# Designing a minibinder for a bacterial TetR family transcriptional regulator

Target: MSLIPDSAPQRRRGQALENALLDAAWDELTERGYDDFTVDGVAARARTSRAVLYRRWPGKPELVHAALIAAINRDPLVVPDTGSLRGDVISLLRQANSQRGHLAVTAITRLGGFYRDTGTNIADLRDALEGERGSTMDELIARAVARGEIRAGQITGRVAQLPTDLMRHDVLFTLAPLTDDAIEEIVDAVFLPLVGLGPTTPSRGRRHRPE

Starting binder: SEEEAKEKLIKLLEILIDVLERMKDQSSGSNQAAIDRMIEYDRKMIKNVSDLSTEIVPALYRFVKSLIKLLLTALKESGGDDDVDDILDEVDRI

This is the structural model for those sequences.
Amino acid sequence: MSLIPDSAPQRRRGQALENALLDAAWDELTERGYDDFTVDGVAARARTSRAVLYRRWPGKPELVHAALIAAINRDPLVVPDTGSLRGDVISLLRQANSQRGHLAVTAITRLGGFYRDTGTNIADLRDALEGERGSTMDELIARAVARGEIRAGQITGRVAQLPTDLMRHDVLFTLAPLTDDAIEEIVDAVFLPLVGLGPTTPSRGRRHRPE
Amino acid sequence: SEEEAKEKLIKLLEILIDVLERMKDQSSGSNQAAIDRMIEYDRKMIKNVSDLSTEIVPALYRFVKSLIKLLLTALKESGGDDDVDDILDEVDRI
Repeated sequence: MSLIPDSAPQRRRGQALENALLDAAWDELTERGYDDFTVDGVAARARTSRAVLYRRWPGKPELVHAALIAAINRDPLVVPDTGSLRGDVISLLRQANSQRGHLAVTAITRLGGFYRDTGTNIADLRDALEGERGSTMDELIARAVARGEIRAGQITGRVAQLPTDLMRHDVLFTLAPLTDDAIEEIVDAVFLPLVGLGPTTPSRGRRHRPE
Repeated sequence: SEEEAKEKLIKLLEILIDVLERMKDQSSGSNQAAIDRMIEYDRKMIKNVSDLSTEIVPALYRFVKSLIKLLLTALKESGGDDDVDDILDEVDRI
């Protein structure tokens, strides 16, 4: 069969069309939920025919699955560099909230029928994106150490994941993206105090060993 | 079973509230309000567990369990409480 990768210009145009169709499917899904989602509704939204969609996806569950994967992969996070650990963590949480808060809410509230129809596990859909946030937190901490803002080892292991896990807690339990105030509270009222920093703590080196 | 999984989730949420209460007792007054809001979210979730889709419950169970362990680790490192290890053992049995 064909061994040719998708380097041809025709393949690139086909991918752009496919992405546009999946964006329309995602919009239809988030607006109507799985139970009210139809391939006809996607075709109308994309101003195309059902035949164009059915050539690519055999039916509603396959189209919804493809739209979910495309939404998950759409917007990678950009590592912040604001000059402080506090600013960097707030910026990271704001990005994640803006780009993925509605995805998380949709996955919880609008897809029950999809999970039943396909057997898809919601956790399997999210593993790669959560790993991306974890590695970003590790980088922010390494930069804070390099700046002398914190000691090496002051924030390690699972405690480094606390801001992203607290954001997930609030999103999952309120079924809404967070406000900017809620993001700042996670960082200022919970994370920084637990790791020995305050919102106004000077970034002086503080290692001490008597002797 | 579905009902067993939801019962386990409720038990974990009750433990999470207890952990958050311990954090609040060690916090300044302004930080206590933020922790109280998280506790309020958890109490509301307990009331709503029966209405959760059965497909979501296993993911919430794993997440809440993981969050409890993370918070307990932070509490242990910040000053230690003998009860942390007992709570961790309870969580592992659920």

The structures and binding effects described here all come from computation, not measurement.

## The binder's helical face

Are lysines in place of the binder's Leu16 and Glu77 affinity-enhancing, affinity-reducing or neutral? Strongly affinity-reducing, by prediction. Leu16 in helix 1 only grazes the target's His169, as Glu77 in helix 3 does its Val159, yet the mutant has no reliable bound structure. Such light contacts don't explain the loss.

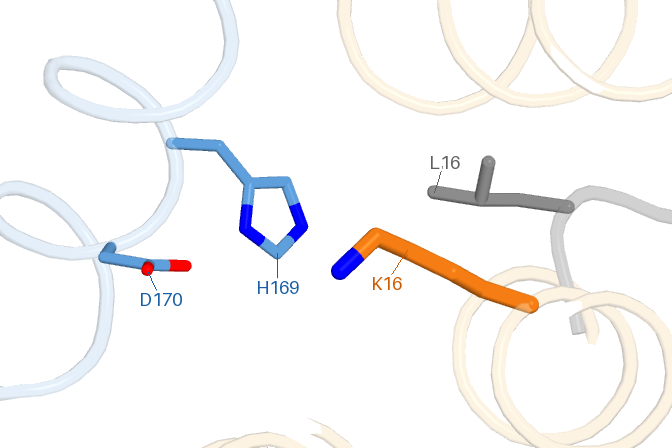
Lysine replacing Leu16 near His169 and Asp170, with the old side chain gray, the new one orange and target residues blue. The close-ups each come from a single predicted structure, whose polar contacts are dashed; the text follows the consensus of the predictions, so the two can differ.

Do glutamine in place of Glu55 and lysine in place of Leu60 help or hurt? They hurt predicted binding badly, leaving no trustworthy pose. The binder's loop residue Glu55 rests on the target's Tyr115, while Leu60 brushes its Leu172 and Phe173. A charge beside those greasy side chains may be costly.

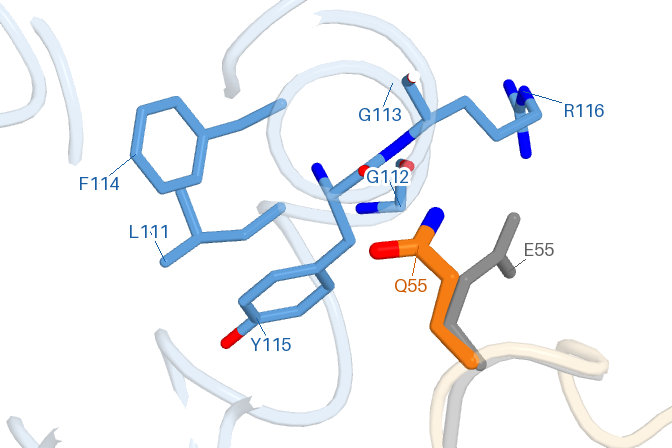
Glutamine replacing Glu55 near the target's Tyr115 and Arg116, overlaid on the earlier pose.

Would glutamine in place of Leu16 and proline in place of Ser66 disrupt binding? Yes, severely: the predicted complex becomes uncertain. Ser66 hydrogen-bonds to the target's Arg158, and proline both removes its hydroxyl and tends to kink helices. Leu16 also turns polar again, so either swap could be responsible.

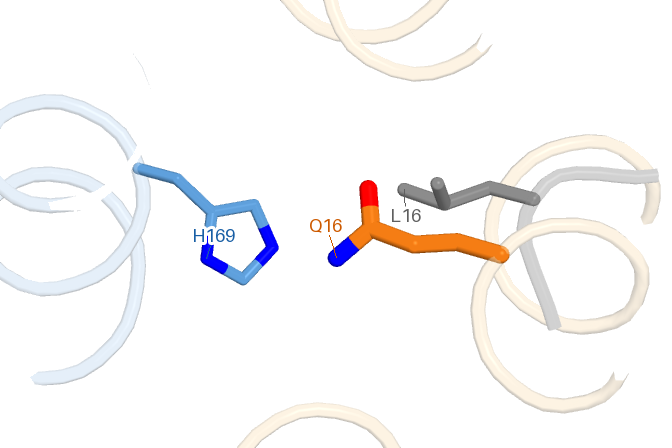
Glutamine replacing Leu16 beside the target's His169.

How would you classify tyrosine in place of Arg37 with methionine in place of Ala74? Expected affinity drops sharply, and no dependable pose emerges. Tyrosine cannot reproduce Arg37's salt bridge from helix 2 to the target's Glu185. Methionine may also crowd the spot where little Ala74 meets the target's Val159 and Leu194.

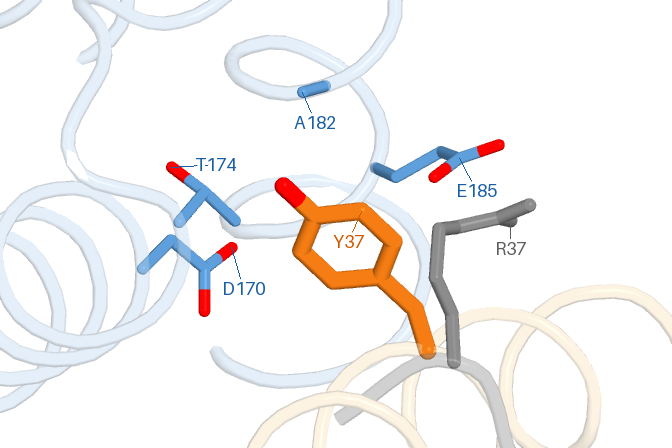
Tyrosine replacing Arg37 near the target's Asp170 and Glu185, overlaid on the earlier pose.

## The end of helix 3

Is binding helped or hurt by alanine in place of Ser78 and tyrosine in place of Gly79? Helped, the prediction says. Ser78 hardly reaches the target's Leu194 and Gly79 has no steady partner, whereas both replacements pack against that leucine. Covering its nonpolar surface plausibly explains the gain. Both swaps enter the working design.

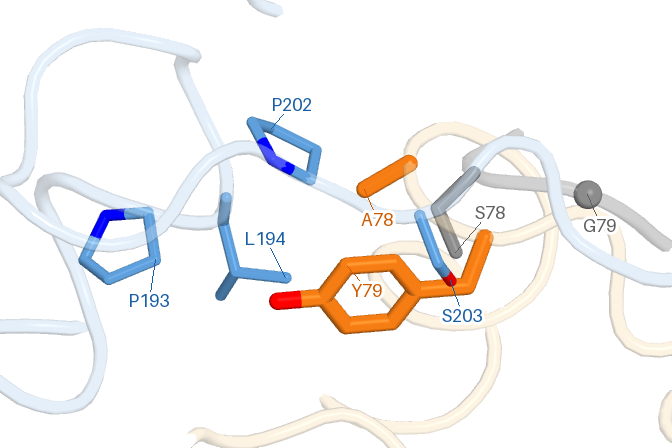
Alanine and tyrosine replacing Ser78 and Gly79 near the target's Pro193 and Leu194.

Would tyrosines in place of Gln26 and Ala78 disrupt binding? No, they enhance it in the model. Tyr78 keeps alanine's contact with the target's Leu194, adds its Gln154, Val159 and Val195, and hydrogen-bonds to the backbone of Gln154 and Thr156. Ring and hydroxyl both find partners, though some helix 3 packing is lost elsewhere. Tyr26 in helix 1, where glutamine had no steady contact, merely skims the target's Ser203. Tyr78 looks the likelier contributor, but the pair is untested separately, and both are carried forward.

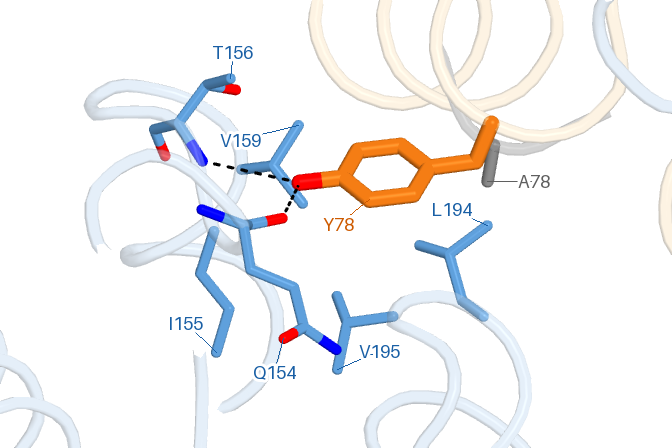
Tyrosine replacing Ala78 among the target's Gln154, Thr156, Val159, Leu194 and Val195.

## Helices 2 to 4 and the loops

Do alanine in place of Tyr41 and tyrosine in place of Ile56 raise affinity, lower it or leave it alone? They lower computed affinity. Unlike the lightly touching isoleucine, Tyr56 packs against the target's Ile108 and Tyr115 and hydrogen-bonds to its backbone. But Ala41 gives up a broad contact with the target's His169, Asp170, Phe173 and Thr174, and Ser66 loses its hydrogen bond. These losses apparently outweigh the gain.

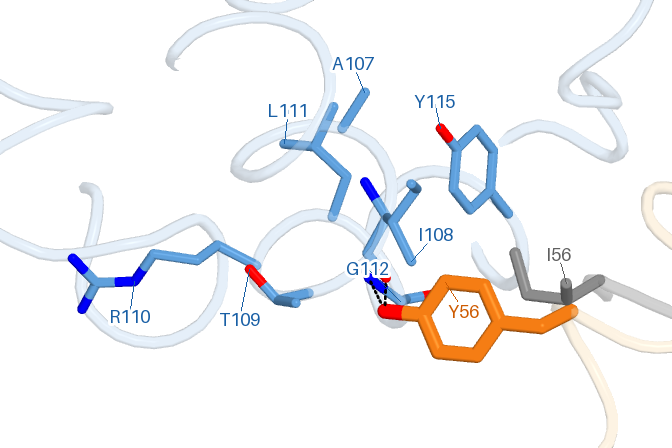
Tyrosine replacing Ile56 near the target's Ile108, Gly112 and Tyr115.

Do glycine in place of Asn31 and histidine in place of Glu55 help or hurt? Neither, as modelled. Gly31 loosens contact with the target's Ala189. His55 lies against the target's Gly112 and Tyr115, without the salt bridge Glu55 now makes to its Arg116. That bridge seems dispensable, and the working design stands.

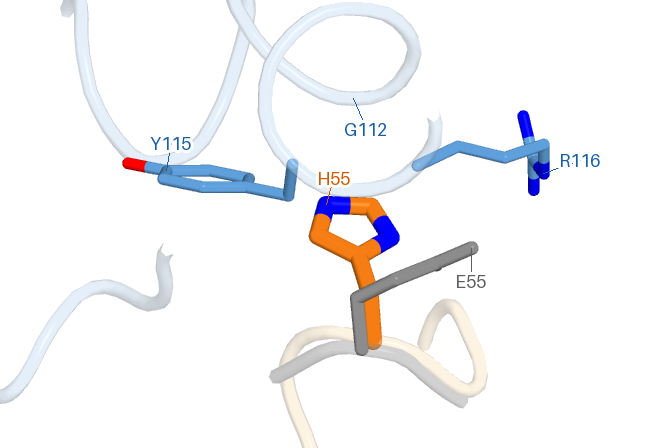
Histidine replacing Glu55 by the target's Gly112, Tyr115 and Arg116.

Would alanine in place of Thr73 and tyrosine in place of Leu88 disrupt binding? No, predicted binding looks undisturbed. Ala73 exchanges a faint touch on the target's Val159 for packing on its Arg158, which Tyr88 newly hydrogen-bonds to from helix 4. The binder's Ser66 and Leu70 lose contacts with that arginine, suggesting an even trade. Neither swap is kept.

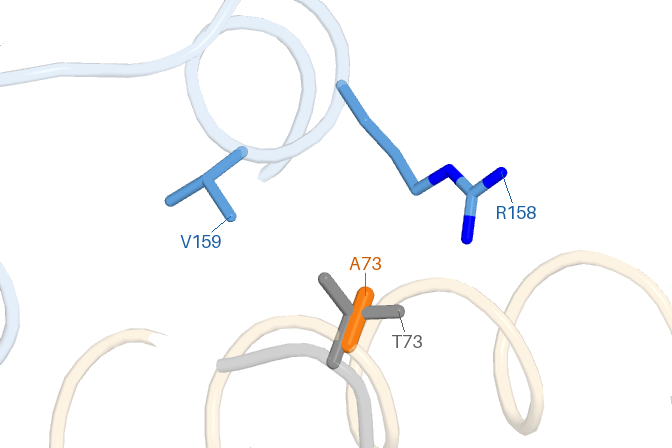
Alanine replacing Thr73 near the target's Arg158 and Val159.

Where do glutamine in place of Pro58 and valine in place of Ala59 fall: enhancing, reducing or neutral? Neutral for predicted affinity. Binder position 58 has no steady target contact either way, and valine sits on the target's Ile122 just as alanine does. The extra bulk seems tolerated, but the mutant is set aside.

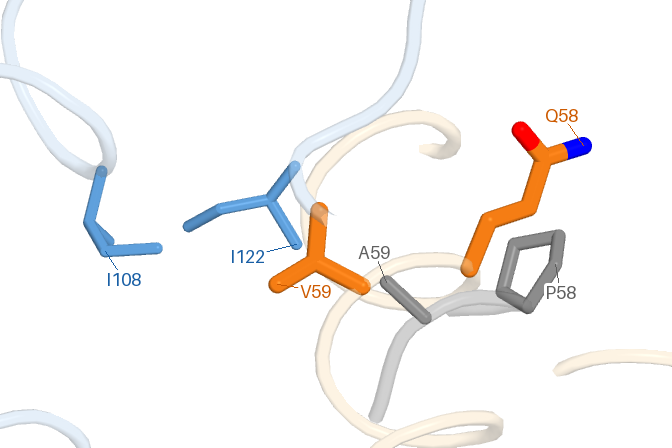
Glutamine and valine replacing Pro58 and Ala59 near the target's Ile108 and Ile122.

## Around the target's His169

Does valine in place of Ala59 help or hurt alongside threonine in place of Phe63? The pair greatly hurts modelled binding. Phe63 spans the target's Arg168, His169 and Leu172; threonine gains a hydrogen bond to its Arg126 but loses His169. Val59, now also reaching Leu172, was tolerated in the previous mutant, so suspicion falls on the missing ring.

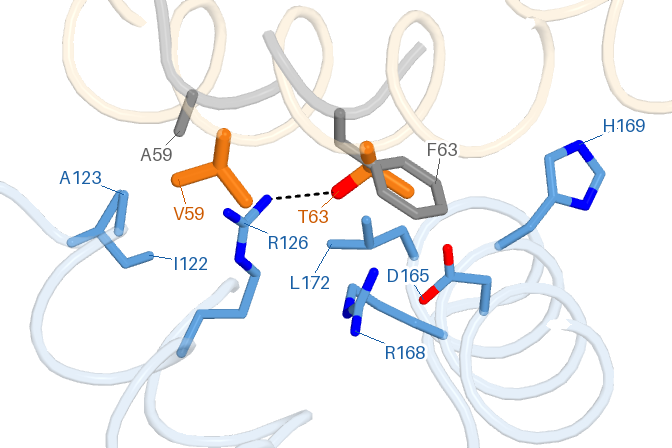
Valine and threonine replacing Ala59 and Phe63 near the target's Ile122, Arg126, His169 and Leu172.

Would glutamine in place of Asp25 and asparagine in place of Met38 disrupt binding? Yes, the computed loss is large, with no credible pose. Asp25 only grazes the target's Arg204, but Met38 nestles against its Leu166 and His169. Short, polar asparagine probably cannot fill that nonpolar role.

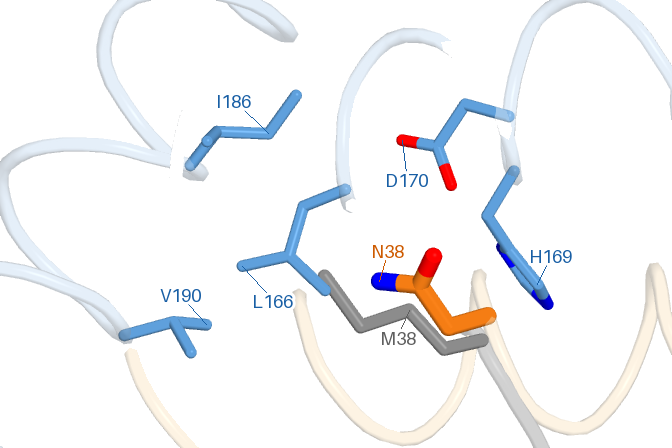
Asparagine replacing Met38 near the target's Leu166 and His169.

How would you categorise threonine in place of Asn31 with phenylalanine in place of Leu67? Affinity-neutral, by prediction. Thr31 retains packing on the target's Ala189 and adds a hydrogen bond to its backbone. Phe67 extends leucine's contact with the target's His169 to Asp165 and Leu166. The extra contacts bring no clear benefit, so the working design stays.

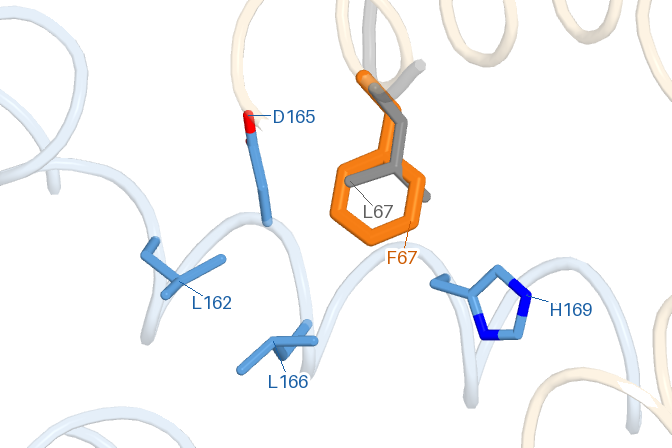
Phenylalanine replacing Leu67 by the target's Asp165, Leu166 and His169.

Do leucine in place of Asp42 and tyrosine in place of Leu67 help or hurt? They hurt greatly in the prediction, which finds no convincing pose. Leucine cannot make Asp42's hydrogen bond to the target's His169. Since phenylalanine fits at binder position 67, that lost bond or a buried tyrosine hydroxyl is a likelier cause than the ring.

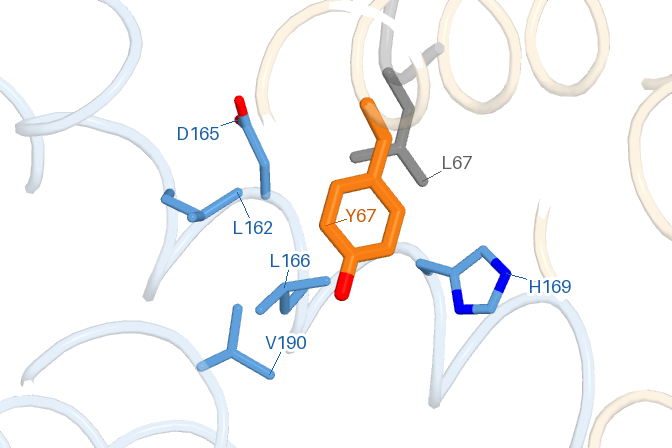
Tyrosine replacing Leu67 near the target's Leu162, Leu166 and His169.

Would leucine in place of Glu55 and glutamate in place of Phe63 disrupt binding? Yes, expected binding is far weaker. Leu55 meets the target's Gly112 and Arg116, dropping Tyr115 and the salt bridge. Glu63 pairs with the target's Arg168, but the binder shifts, and its residues 38, 41 and 63 all lose packing on His169. Again, a polar bond seems a poor substitute for Phe63's ring.

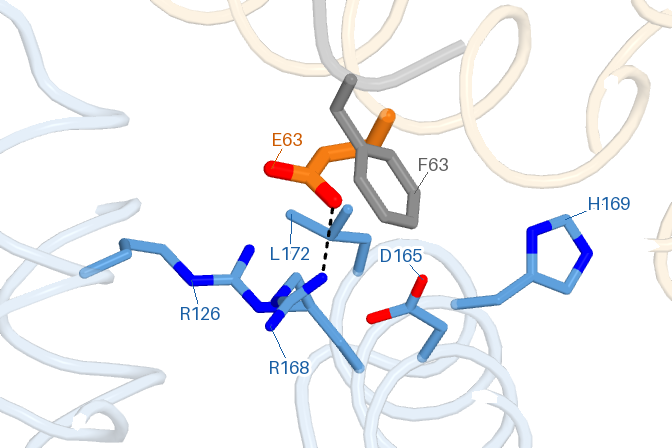
Glutamate replacing Phe63 near the target's Arg168, His169 and Leu172.

## The target's Tyr115 and Phe173 patches

Are isoleucine in place of Met38 and phenylalanine in place of Glu55 enhancing, reducing or neutral? Neutral for computed affinity. Ile38 preserves packing on the target's Leu166 and His169, consistent with a need for nonpolar bulk. Phe55 gives up the salt bridge but covers the target's Gly112, Tyr115 and Arg116. Neither is adopted.

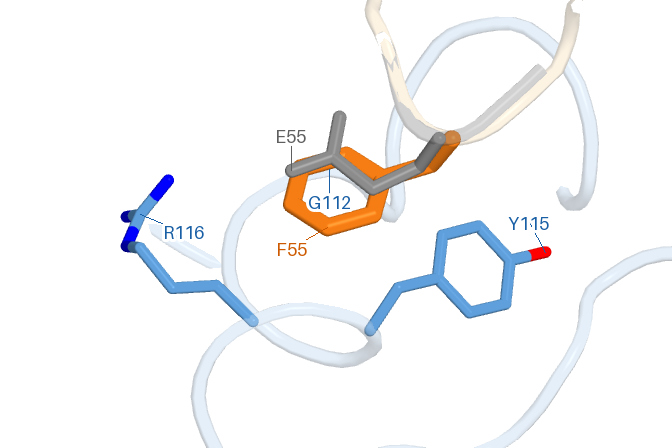
Phenylalanine replacing Glu55 against the target's Gly112, Tyr115 and Arg116.

Is binding helped or hurt by aspartate in place of Leu13 and lysine in place of Asp82? Hurt badly, the model says. Leu13 in helix 1 packs against the target's Phe173, which aspartate scarcely reaches, and the binder's Met38 and Tyr41 slip off the target's His169 as the pose shifts. Binder position 82 has no steady target contact either way, so the charge beside Phe173 is the likelier problem.

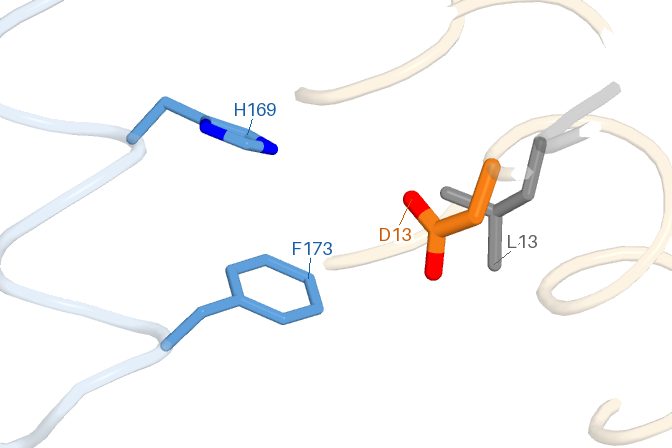
Aspartate replacing Leu13 near the target's His169 and Phe173.

Would asparagines in place of Ser28 and Glu55 disrupt binding? No, predicted binding is about unchanged. Asn28 loses serine's faint loop contact with the target's Thr201. Asn55 stays on the target's Tyr115 and exchanges the salt bridge for a hydrogen bond to its Gly112 backbone. Both positions seem accommodating, and the working design is retained.

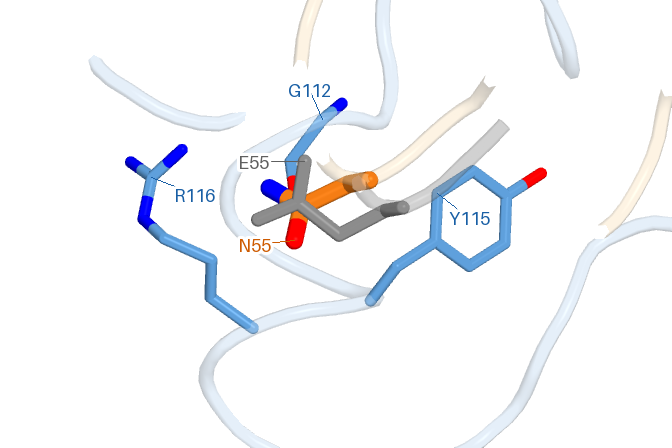
Asparagine replacing Glu55 near the target's Gly112, Tyr115 and Arg116.

## What this target wants

The best design has tyrosines in place of the original Gln26, Ser78 and Gly79. It has a confidently modelled interface and is predicted to bind far better than the start.

Final binder: SEEEAKEKLIKLLEILIDVLERMKDYSSGSNQAAIDRMIEYDRKMIKNVSDLSTEIVPALYRFVKSLIKLLLTALKEYYGDDDVDDILDEVDRI

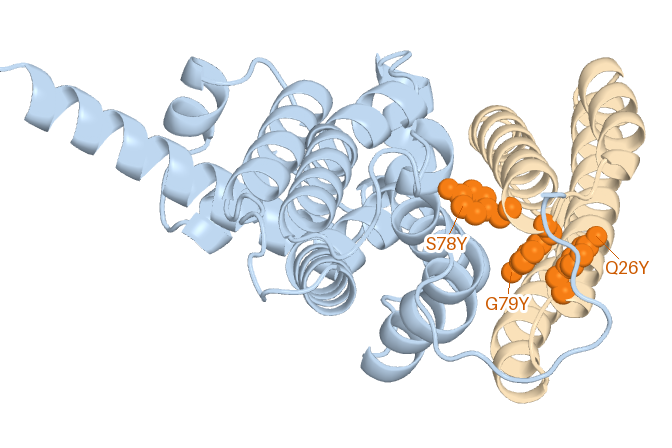
The final complex, with the target pale blue, the binder pale orange and changed side chains as orange spheres.

The predictions favor nonpolar cover around the target's His169 and Phe173: on the binder, leucine at 13, methionine or isoleucine at 38, aromatic rings at 41 and 63, and leucine or phenylalanine at 67. They also favor retaining Asp42's hydrogen bond to the target's His169, Arg37's salt bridges to its Asp170 and Glu185, and a hydrogen-bond partner for its Arg158, such as the binder's Ser66.

The gains come with covering the target's Leu194 from binder positions 78 and 79, where tyrosines fit and Tyr78 also bonds to the target's backbone. Binder positions 31 and 55 accept varied side chains.

The predictions argue against polar or charged replacements at binder positions 13, 16, 38, 60 and 63, and against alanine at 41, proline at 66 or bulk at 74. Because every swap comes paired with another, these individual preferences remain inferences.